Q: The target is the CdiI immunity protein domain-containing protein from Streptomyces, possibly just one domain of it.

Target sequence: MTEPGEQTLSAAFTRVATAAGWLWSDDPWRSCEGWRSLVEDCLEGYEMDYSEYLHDISVRDLLDLALNDEATWHADEFEDFLSAVRRSDDVFRELIARGPVIRPDEPRWWRRALPPHGGEAFVKDVQERLSSPLPAHGRAQAKVEGASRPSRIGKDGVW

Starting minibinder: QFSFSFLANMTEEERERLIRLLEAGLKLAEEHGSEELAEKFREAIREARENKPGQFFFSFVRRAFRKLIKLLRSA

A model of the two together, with the target as the first chain:
């Protein structure tokens, strides 16, 4: 009954991803690279709109599920995997510490705040969504940089 | 709405076209002196050739091309 490979990182990761409803199994290292590359893009200025940002950052949700699954802890390579995730986490945590807090009570720390800057589409779409209760499909229009609302307390709507 | 599931269903011909597009992007990034962007295109080319790109691959490619367009506009 015990499945071969239950102790491998890849097998544990695939099971976690499938149980969480991802469309297909993913390589844990590819997911980790996806997180690293997203963080790098956020350092440079995230160029896409907010709905794409929410999709992209879900890679860290997936990594979190894997980090909290007991079978993953016993897998070979787990310590290297954790170190790789943690390196990107350290960068992103420092980055969003300088950005607007949008969900102060969110248990997933990477979703509590946004990067402090972004491309035209990102900034515009975030500003519109913080002002609107309805979901919106955003398209880039004009470059609007660095608008902030310093009078707001950082629970939500900090931009 | 674009989605990563499109990449999971690519034909061989679509994959070859994507690789050619990525290679053109790489050349442009190199010609405009952005080694950081060139490396993104190299990573994308490697992923496209390995037959099973990760589920966030399409988003990575879109972000790379958005940055390329900005680079070309500033030149």
């Amino acid at each position: 009954m015990t499945e071969p490979g239950e102790q491998t990182l890849s097998a544990a990761f695939t099971r976690v991803a499938t149980a969480a409803g991802w469309l297909w199994s993913d390589d844990p290292w590819r997911s980790c690279e996806g997180w690293r590359s997203l963080v790098e893009d956020c350092l440079e200025g995230y160029e896409m709109d907010y709905s794409e940002y929410l999709h992209d950052i879900s890679v860290r949700d997936l990594l979190d599920l894997a980090l909290n699954d007991e079978a993953t802890w016993h897998a070979d390579e787990f310590e290297d995997f954790l170190s790789a995730v943690r390196r990107s986490d350290d960068v992103f945590r420092e980055l969003i510490a300088r950005g607007p807090v949008i969900r102060p009570d969110e248990p997933r720390w990477w979703r509590r705040a946004l990067p402090p800057h972004g491309g035209e589409a990102f900034v515009k779409d975030v500003q519109e969504r913080l002002s609107s209760p309805l979901p919106a499909h955003g398209r880039a229009q004009a470059k609007v940089e660095g608008a902030s609302r310093p009078s707001r307390i950082g629970k939500d709507g900090v931009w | 709405q674009f989605s990563f599931s499109f990449l999971a269903n690519m034909t061989e011909e679509e994959r070859e076209r994507l690789i050619r597009l990525l290679e053109a992007g790489l050349k442009l990034a190199e010609e405009h002196g952005s080694e950081e962007l060139a490396e993104k295109f190299r990573e994308a080319i490697r992923e496209a050739r390995e037959n099973k790109p990760g589920q966030f691959f399409f988003s990575f490619v879109r972000r790379a091309f958005r940055k390329l367009i900005k680079l070309l506009r500033s030149a």

A: Every structure and every effect on binding here is a computed prediction, not a measurement.

Q: What does p.Ser5Ile + p.Pro53Glu do to the strength of the complex?

A: It is predicted to weaken it. Binder loop residue 5 loses a faint touch with target Leu23, while 53 still only grazes target Trp24 and Arg30. Binder Lys70 stops resting against target Glu47. These small shifts offer no clear explanation.

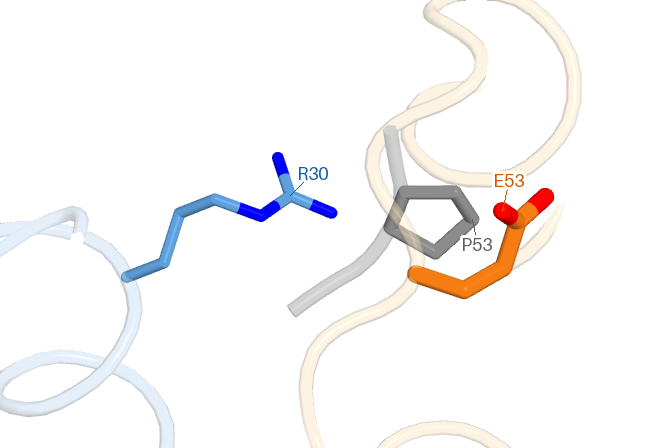
Binder p.Pro53Glu near target Arg30, with the old side chain gray, the new one orange and target residues blue. In every panel, a dashed line is a polar contact in that particular model; a bond that most other predictions lack is treated as absent in the text.

Q: Does the p.Gln55Trp variant bind less well than the parent?

A: No, about as well, by prediction. Binder Gln55 lies against target Trp22 and Trp24, with a backbone hydrogen bond to Asp26. Tryptophan keeps Trp22 but trades the others for contact and a hydrogen bond with target His55. Gains and losses may cancel.

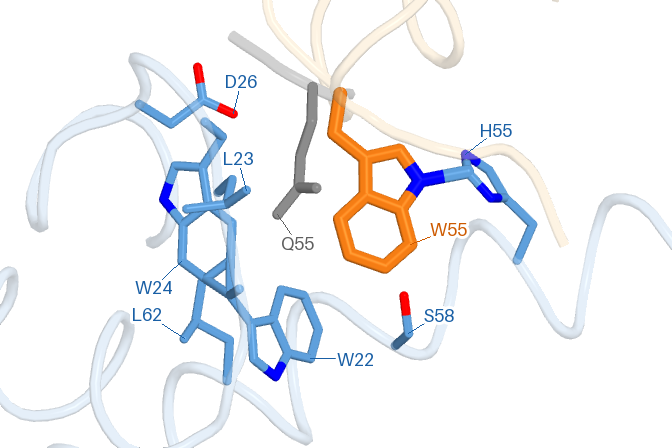
Binder p.Gln55Trp near target Trp22, Trp24, Asp26 and His55.

Q: Which direction does binding move with p.Glu50Gln + p.Arg63Asn?

A: Sharply downward in the prediction, with no reliable placement of the binder. In the parent, binder Glu50 pairs with target Arg30. Binder Arg63 forms salt bridges with target Asp41 and Asp56, hydrogen-bonds to Ser37 and lies against Leu38, Tyr46 and Met48. Short, neutral asparagine probably cannot replace it, though the substitutions are not separated.

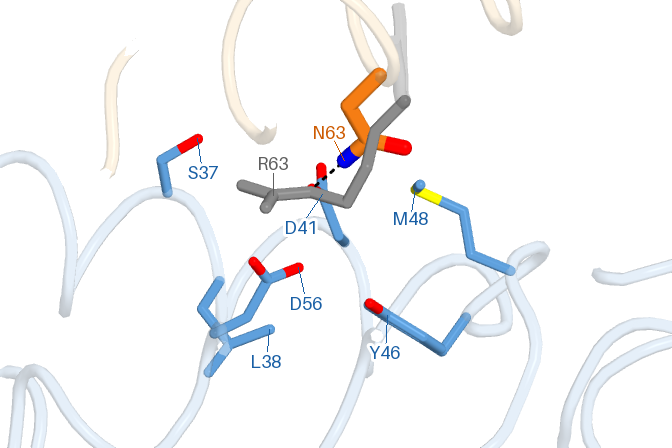
Binder p.Arg63Asn near target Ser37, Leu38, Asp41, Tyr46, Met48 and Asp56.

Q: What does p.Phe56Val do to the complex?

A: It strengthens the modelled complex, and this becomes the parent. Binder Phe56 touches target Ser58 and Val59. Valine keeps Val59 and settles against target Asp26, with a backbone hydrogen bond. Binder Arg62 gains a salt bridge to target Asp56, although Glu50 and Lys52 lose their links to target Arg30. A smaller side chain may let this helix seat better.

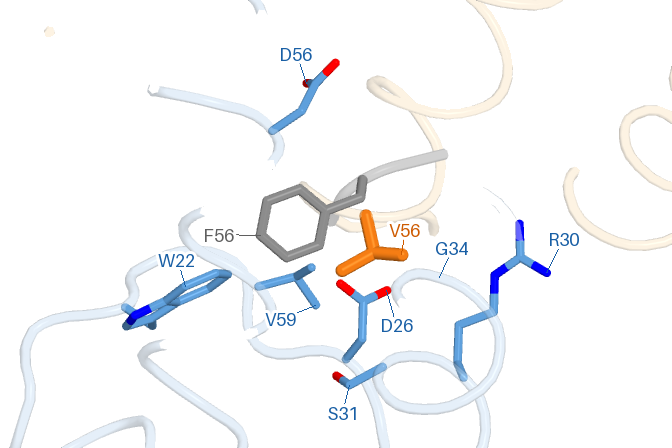
Binder p.Phe56Val near target Trp22, Asp26 and Val59.

Q: Does p.Glu43Val + p.Val56Trp bind less well than the new parent?

A: Yes, predicted binding is weaker. Binder position 43 loses its salt bridge to target Arg30, along with an unfavorable closeness to Glu33. Trp56 keeps target Val59, reaches Trp22 and Ser58 and hydrogen-bonds to Ser31, but gives up Asp26. Either substitution could be responsible.

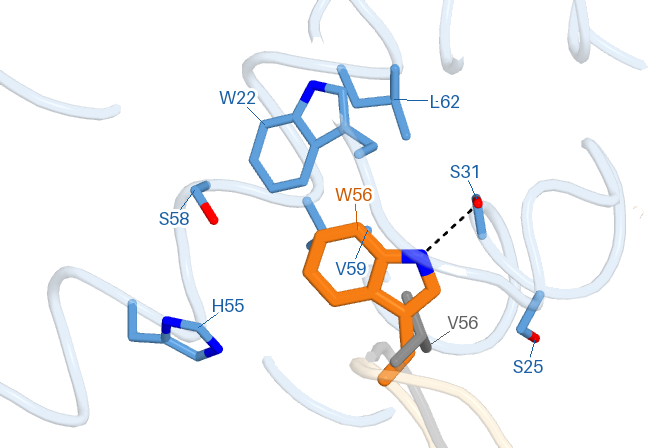
Binder p.Val56Trp near target Trp22, Ser31, Ser58 and Val59.

Q: Which way does binding move with p.Gly54Asn + p.Lys67His?

A: Far downward, as computed. Binder Gly54 only skims target Trp24 and Asp26, whereas asparagine presses against Trp24. Binder Lys67 forms salt bridges with target Asp41 and Glu44, which the shorter, mostly neutral histidine merely brushes.

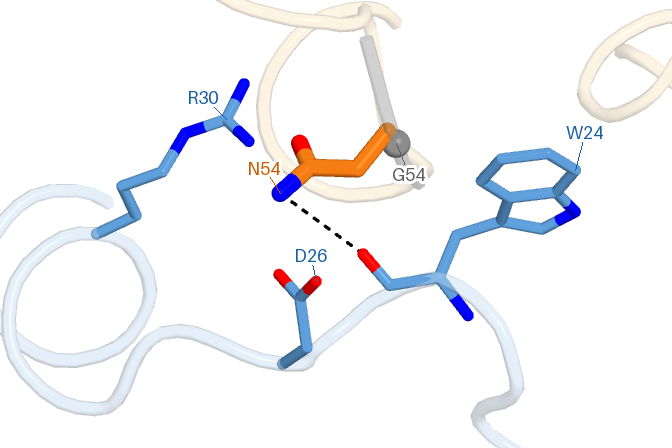
Binder p.Gly54Asn near target Trp24, Asp26 and Arg30.

Q: What does p.Lys67His do alone?

A: It weakens the predicted complex, though less severely. Both salt bridges vanish and His67 holds no lasting contact, suggesting that this acidic patch needs a long, positive side chain. The larger drop in the previous trial implies that asparagine at 54 adds harm, perhaps because the loop needs glycine's flexibility.

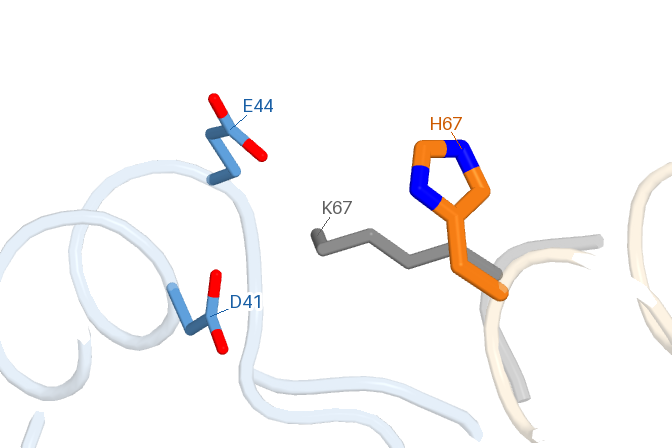
Binder p.Lys67His near target Asp41 and Glu44.

Q: Does the p.Met10Pro variant bind less well?

A: No, it is expected to bind about equally. Neither residue at this binder loop position engages the target. Elsewhere, binder Asn51 gains a hydrogen bond to target Arg30, and binder Arg66 loses one to the backbone of target Glu47.

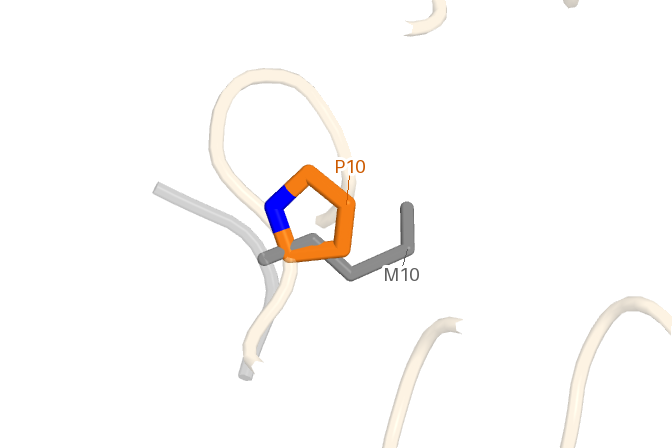
Binder p.Met10Pro, with no target residue close enough to draw.

Q: Where does binding go with p.Gln1Leu + p.Arg63His?

A: Steeply downward in the model, which yields no trustworthy bound arrangement. Binder Gln1 has no regular target partner, so suspicion falls on losing Arg63 and its salt bridges to target Asp41 and Asp56. Histidine, like asparagine, lacks arginine's reach and dependable charge.

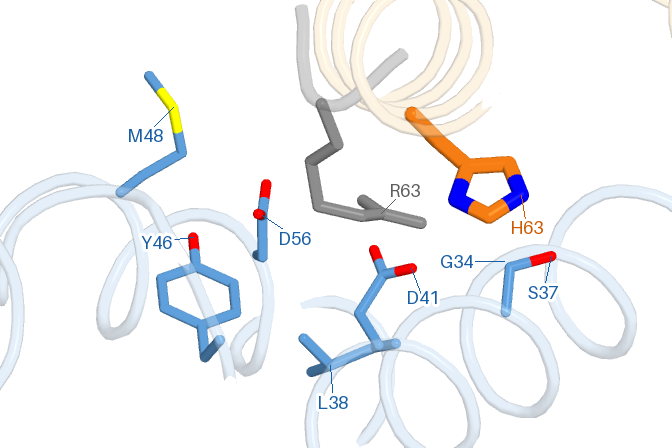
Binder p.Arg63His near target Ser37, Leu38, Asp41, Tyr46 and Asp56.

Q: What does p.Glu36Asn + p.Gln55Met do to the strength of the complex?

A: Nothing notable is predicted. Binder Glu36 sits near the like charges of target Glu40 and Glu44, while asparagine hydrogen-bonds to Glu44. Met55 keeps target Trp22 and the backbone bond to Asp26, exchanging Trp24 for Leu23. Easing the repulsion brings no evident gain in this combination.

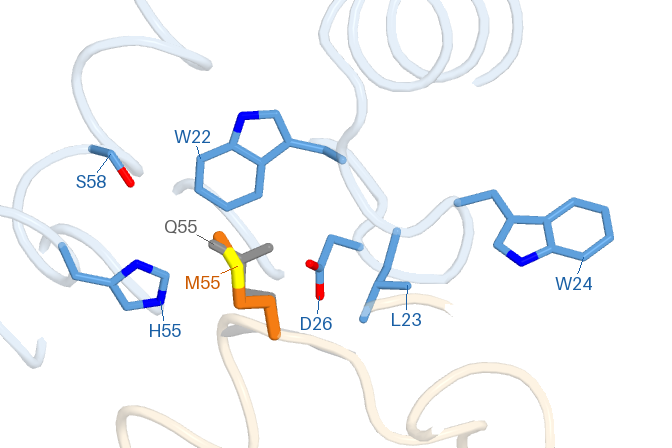
Binder p.Gln55Met near target Trp22, Leu23, Trp24 and Asp26.

Q: Does p.Phe4Tyr + p.Ser59Asp bind less well than the parent?

A: No, the two are modelled as roughly equal. Tyr4 reaches target Trp24, where phenylalanine has no stable contact. Binder Ser59 hydrogen-bonds to target Asp56, but aspartate bonds to His55 instead and puts a negative charge beside Asp56. Binder Gly54 and Phe57 gain backbone bonds to target Asp26, possibly offsetting that repulsion.

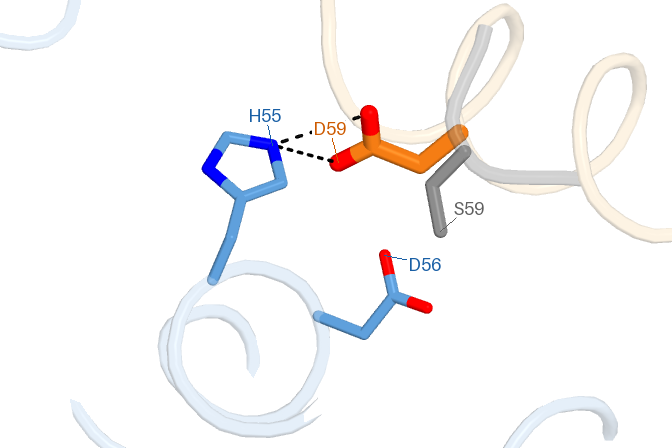
Binder p.Ser59Asp near target His55 and Asp56.

Q: Which direction does binding move with p.Glu36Lys + p.Arg66Ala?

A: Upward in the prediction, so both are carried into the new parent. Binder Lys36 replaces repulsion with salt bridges to target Glu40 and Glu44. Ala66 gives up arginine's contact and hydrogen bond with target Glu47 but still touches Met48, which binder Arg62 now meets too. Binder Gly54 gains a backbone bond to target Asp26. The charge reversal is a plausible cause, but neither substitution is tested alone.

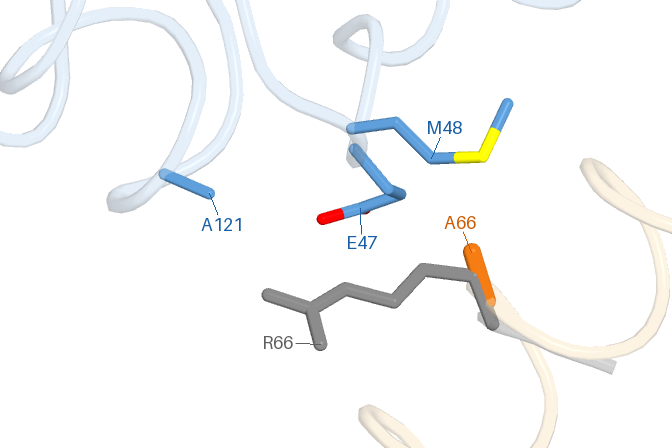
Binder p.Arg66Ala near target Glu47 and Met48.

Q: What does p.Glu50Ala + p.Val56Trp do to the complex?

A: It weakens it, as modelled. Binder position 50 has little contact before or after. Trp56 again abandons target Asp26 for Trp22, Ser31 and Ser58. Binder Gly54 also loses its bond to Asp26, and Arg62 its salt bridge to target Asp56. The bulky ring may be shifting the helix.

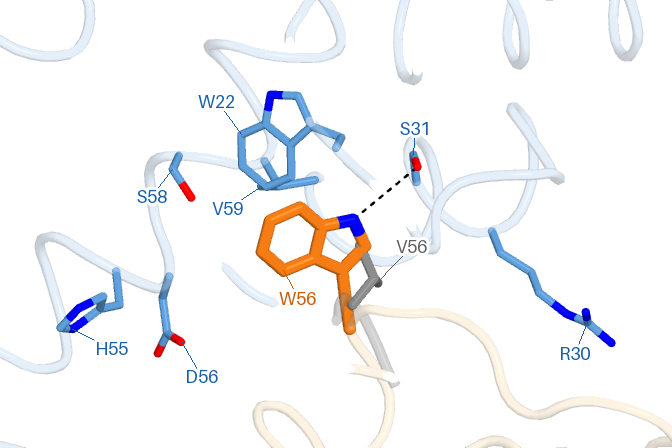
Binder p.Val56Trp near target Trp22, Ser31, Ser58 and Val59.

Q: Does p.Val56Trp + p.Phe60Ile bind less well?

A: Yes, less well by prediction. Trp56 makes the same exchange, while binder position 60 touches target Ser37 with either side chain. Binder Lys67 loses its salt bridge to target Asp41, and Ala66 its contact with target Met48.

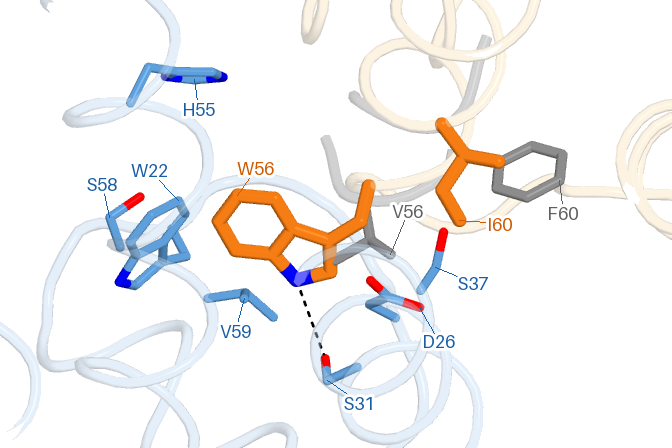
Binder p.Val56Trp + p.Phe60Ile near target Trp22, Asp26, Ser31, Ser37 and Val59.

Q: Which way does binding move with p.Phe60Ile alone?

A: Downward, as computed. Both residues rest against target Ser37, so the contacts do not explain it, though the flat ring may fit better. This substitution could account for the previous trial's loss without any help from Trp56.

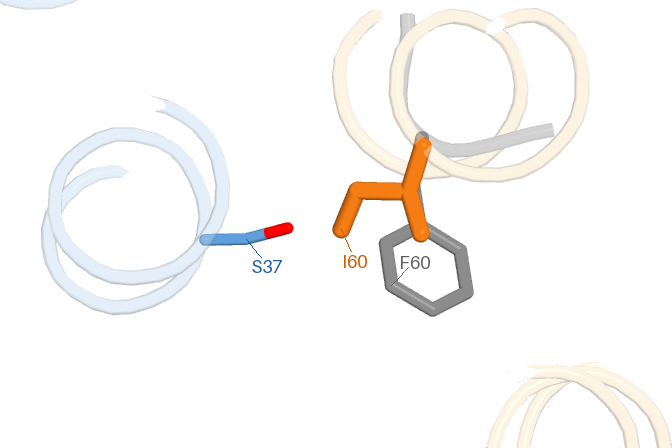
Binder p.Phe60Ile near target Ser37.

Q: What does p.Ser3Lys + p.Phe4His do to the strength of the complex?

A: Little or nothing is predicted. Binder position 3 stays free of the target, and position 4 swaps a glancing touch with target Trp24 for one with Leu23. Small shifts elsewhere leave the outcome much the same.

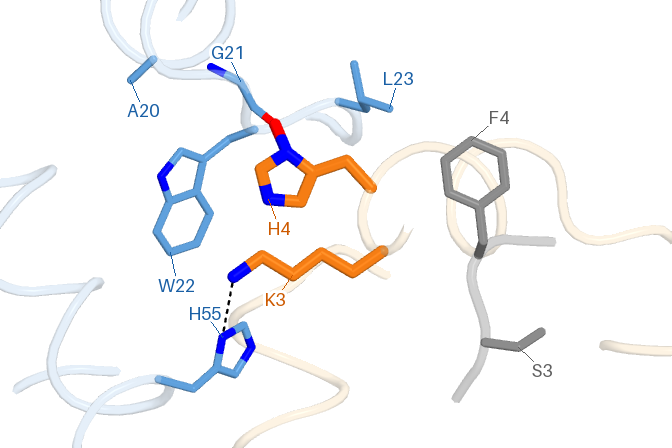
Binder p.Ser3Lys + p.Phe4His near target Trp22, Leu23 and His55, with the old binder laid onto the new pose.

Q: Which design is best overall?

A: The one carrying p.Glu36Lys + p.Phe56Val + p.Arg66Ala. It is predicted to bind far better than the start, with a confidently modelled interface.

Final sequence: QFSFSFLANMTEEERERLIRLLEAGLKLAEEHGSEKLAEKFREAIREARENKPGQVFFSFVRRAFAKLIKLLRSA

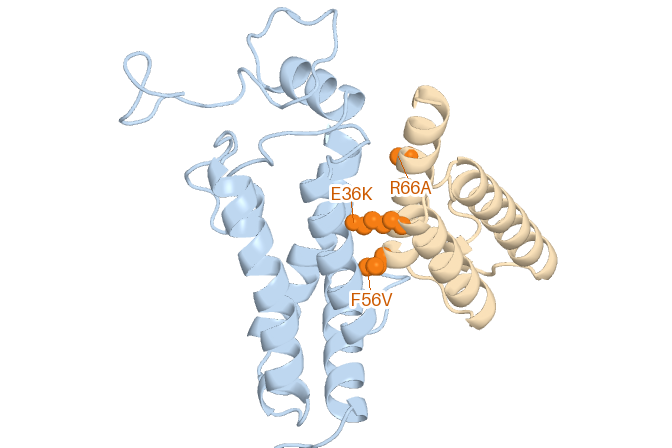
The whole final complex, with the target pale blue, the binder pale orange and the side chains that differ from the start as orange spheres.

Q: What does this target want from a binder?

A: The predictions favor long, positive side chains facing its acidic surface. Binder Arg63 appears central, bridging target Asp41 and Asp56, and Lys67 pairs with target Asp41 and Glu44. Around them, binder Lys36 and Lys40 meet target Glu40 and its acidic neighbors, Arg62 meets target Glu52 and Asp56, and Lys70 meets target Glu47. The target's Arg30 takes an acidic partner, binder Glu47.

Beside target Asp26 and Val59, the predictions favor glycine at binder position 54 and compact valine at 56, both making backbone bonds to Asp26. Phenylalanine is preferred to isoleucine at 60. Position 55 tolerates varied side chains against target Trp22, position 66 can be small, and the binder's first loop offers no predicted gain in these trials.

The predictions argue against short or neutral residues at 63 and 67, and against large aromatics at 56, although the evidence on Arg63 and Trp56 comes only from paired substitutions.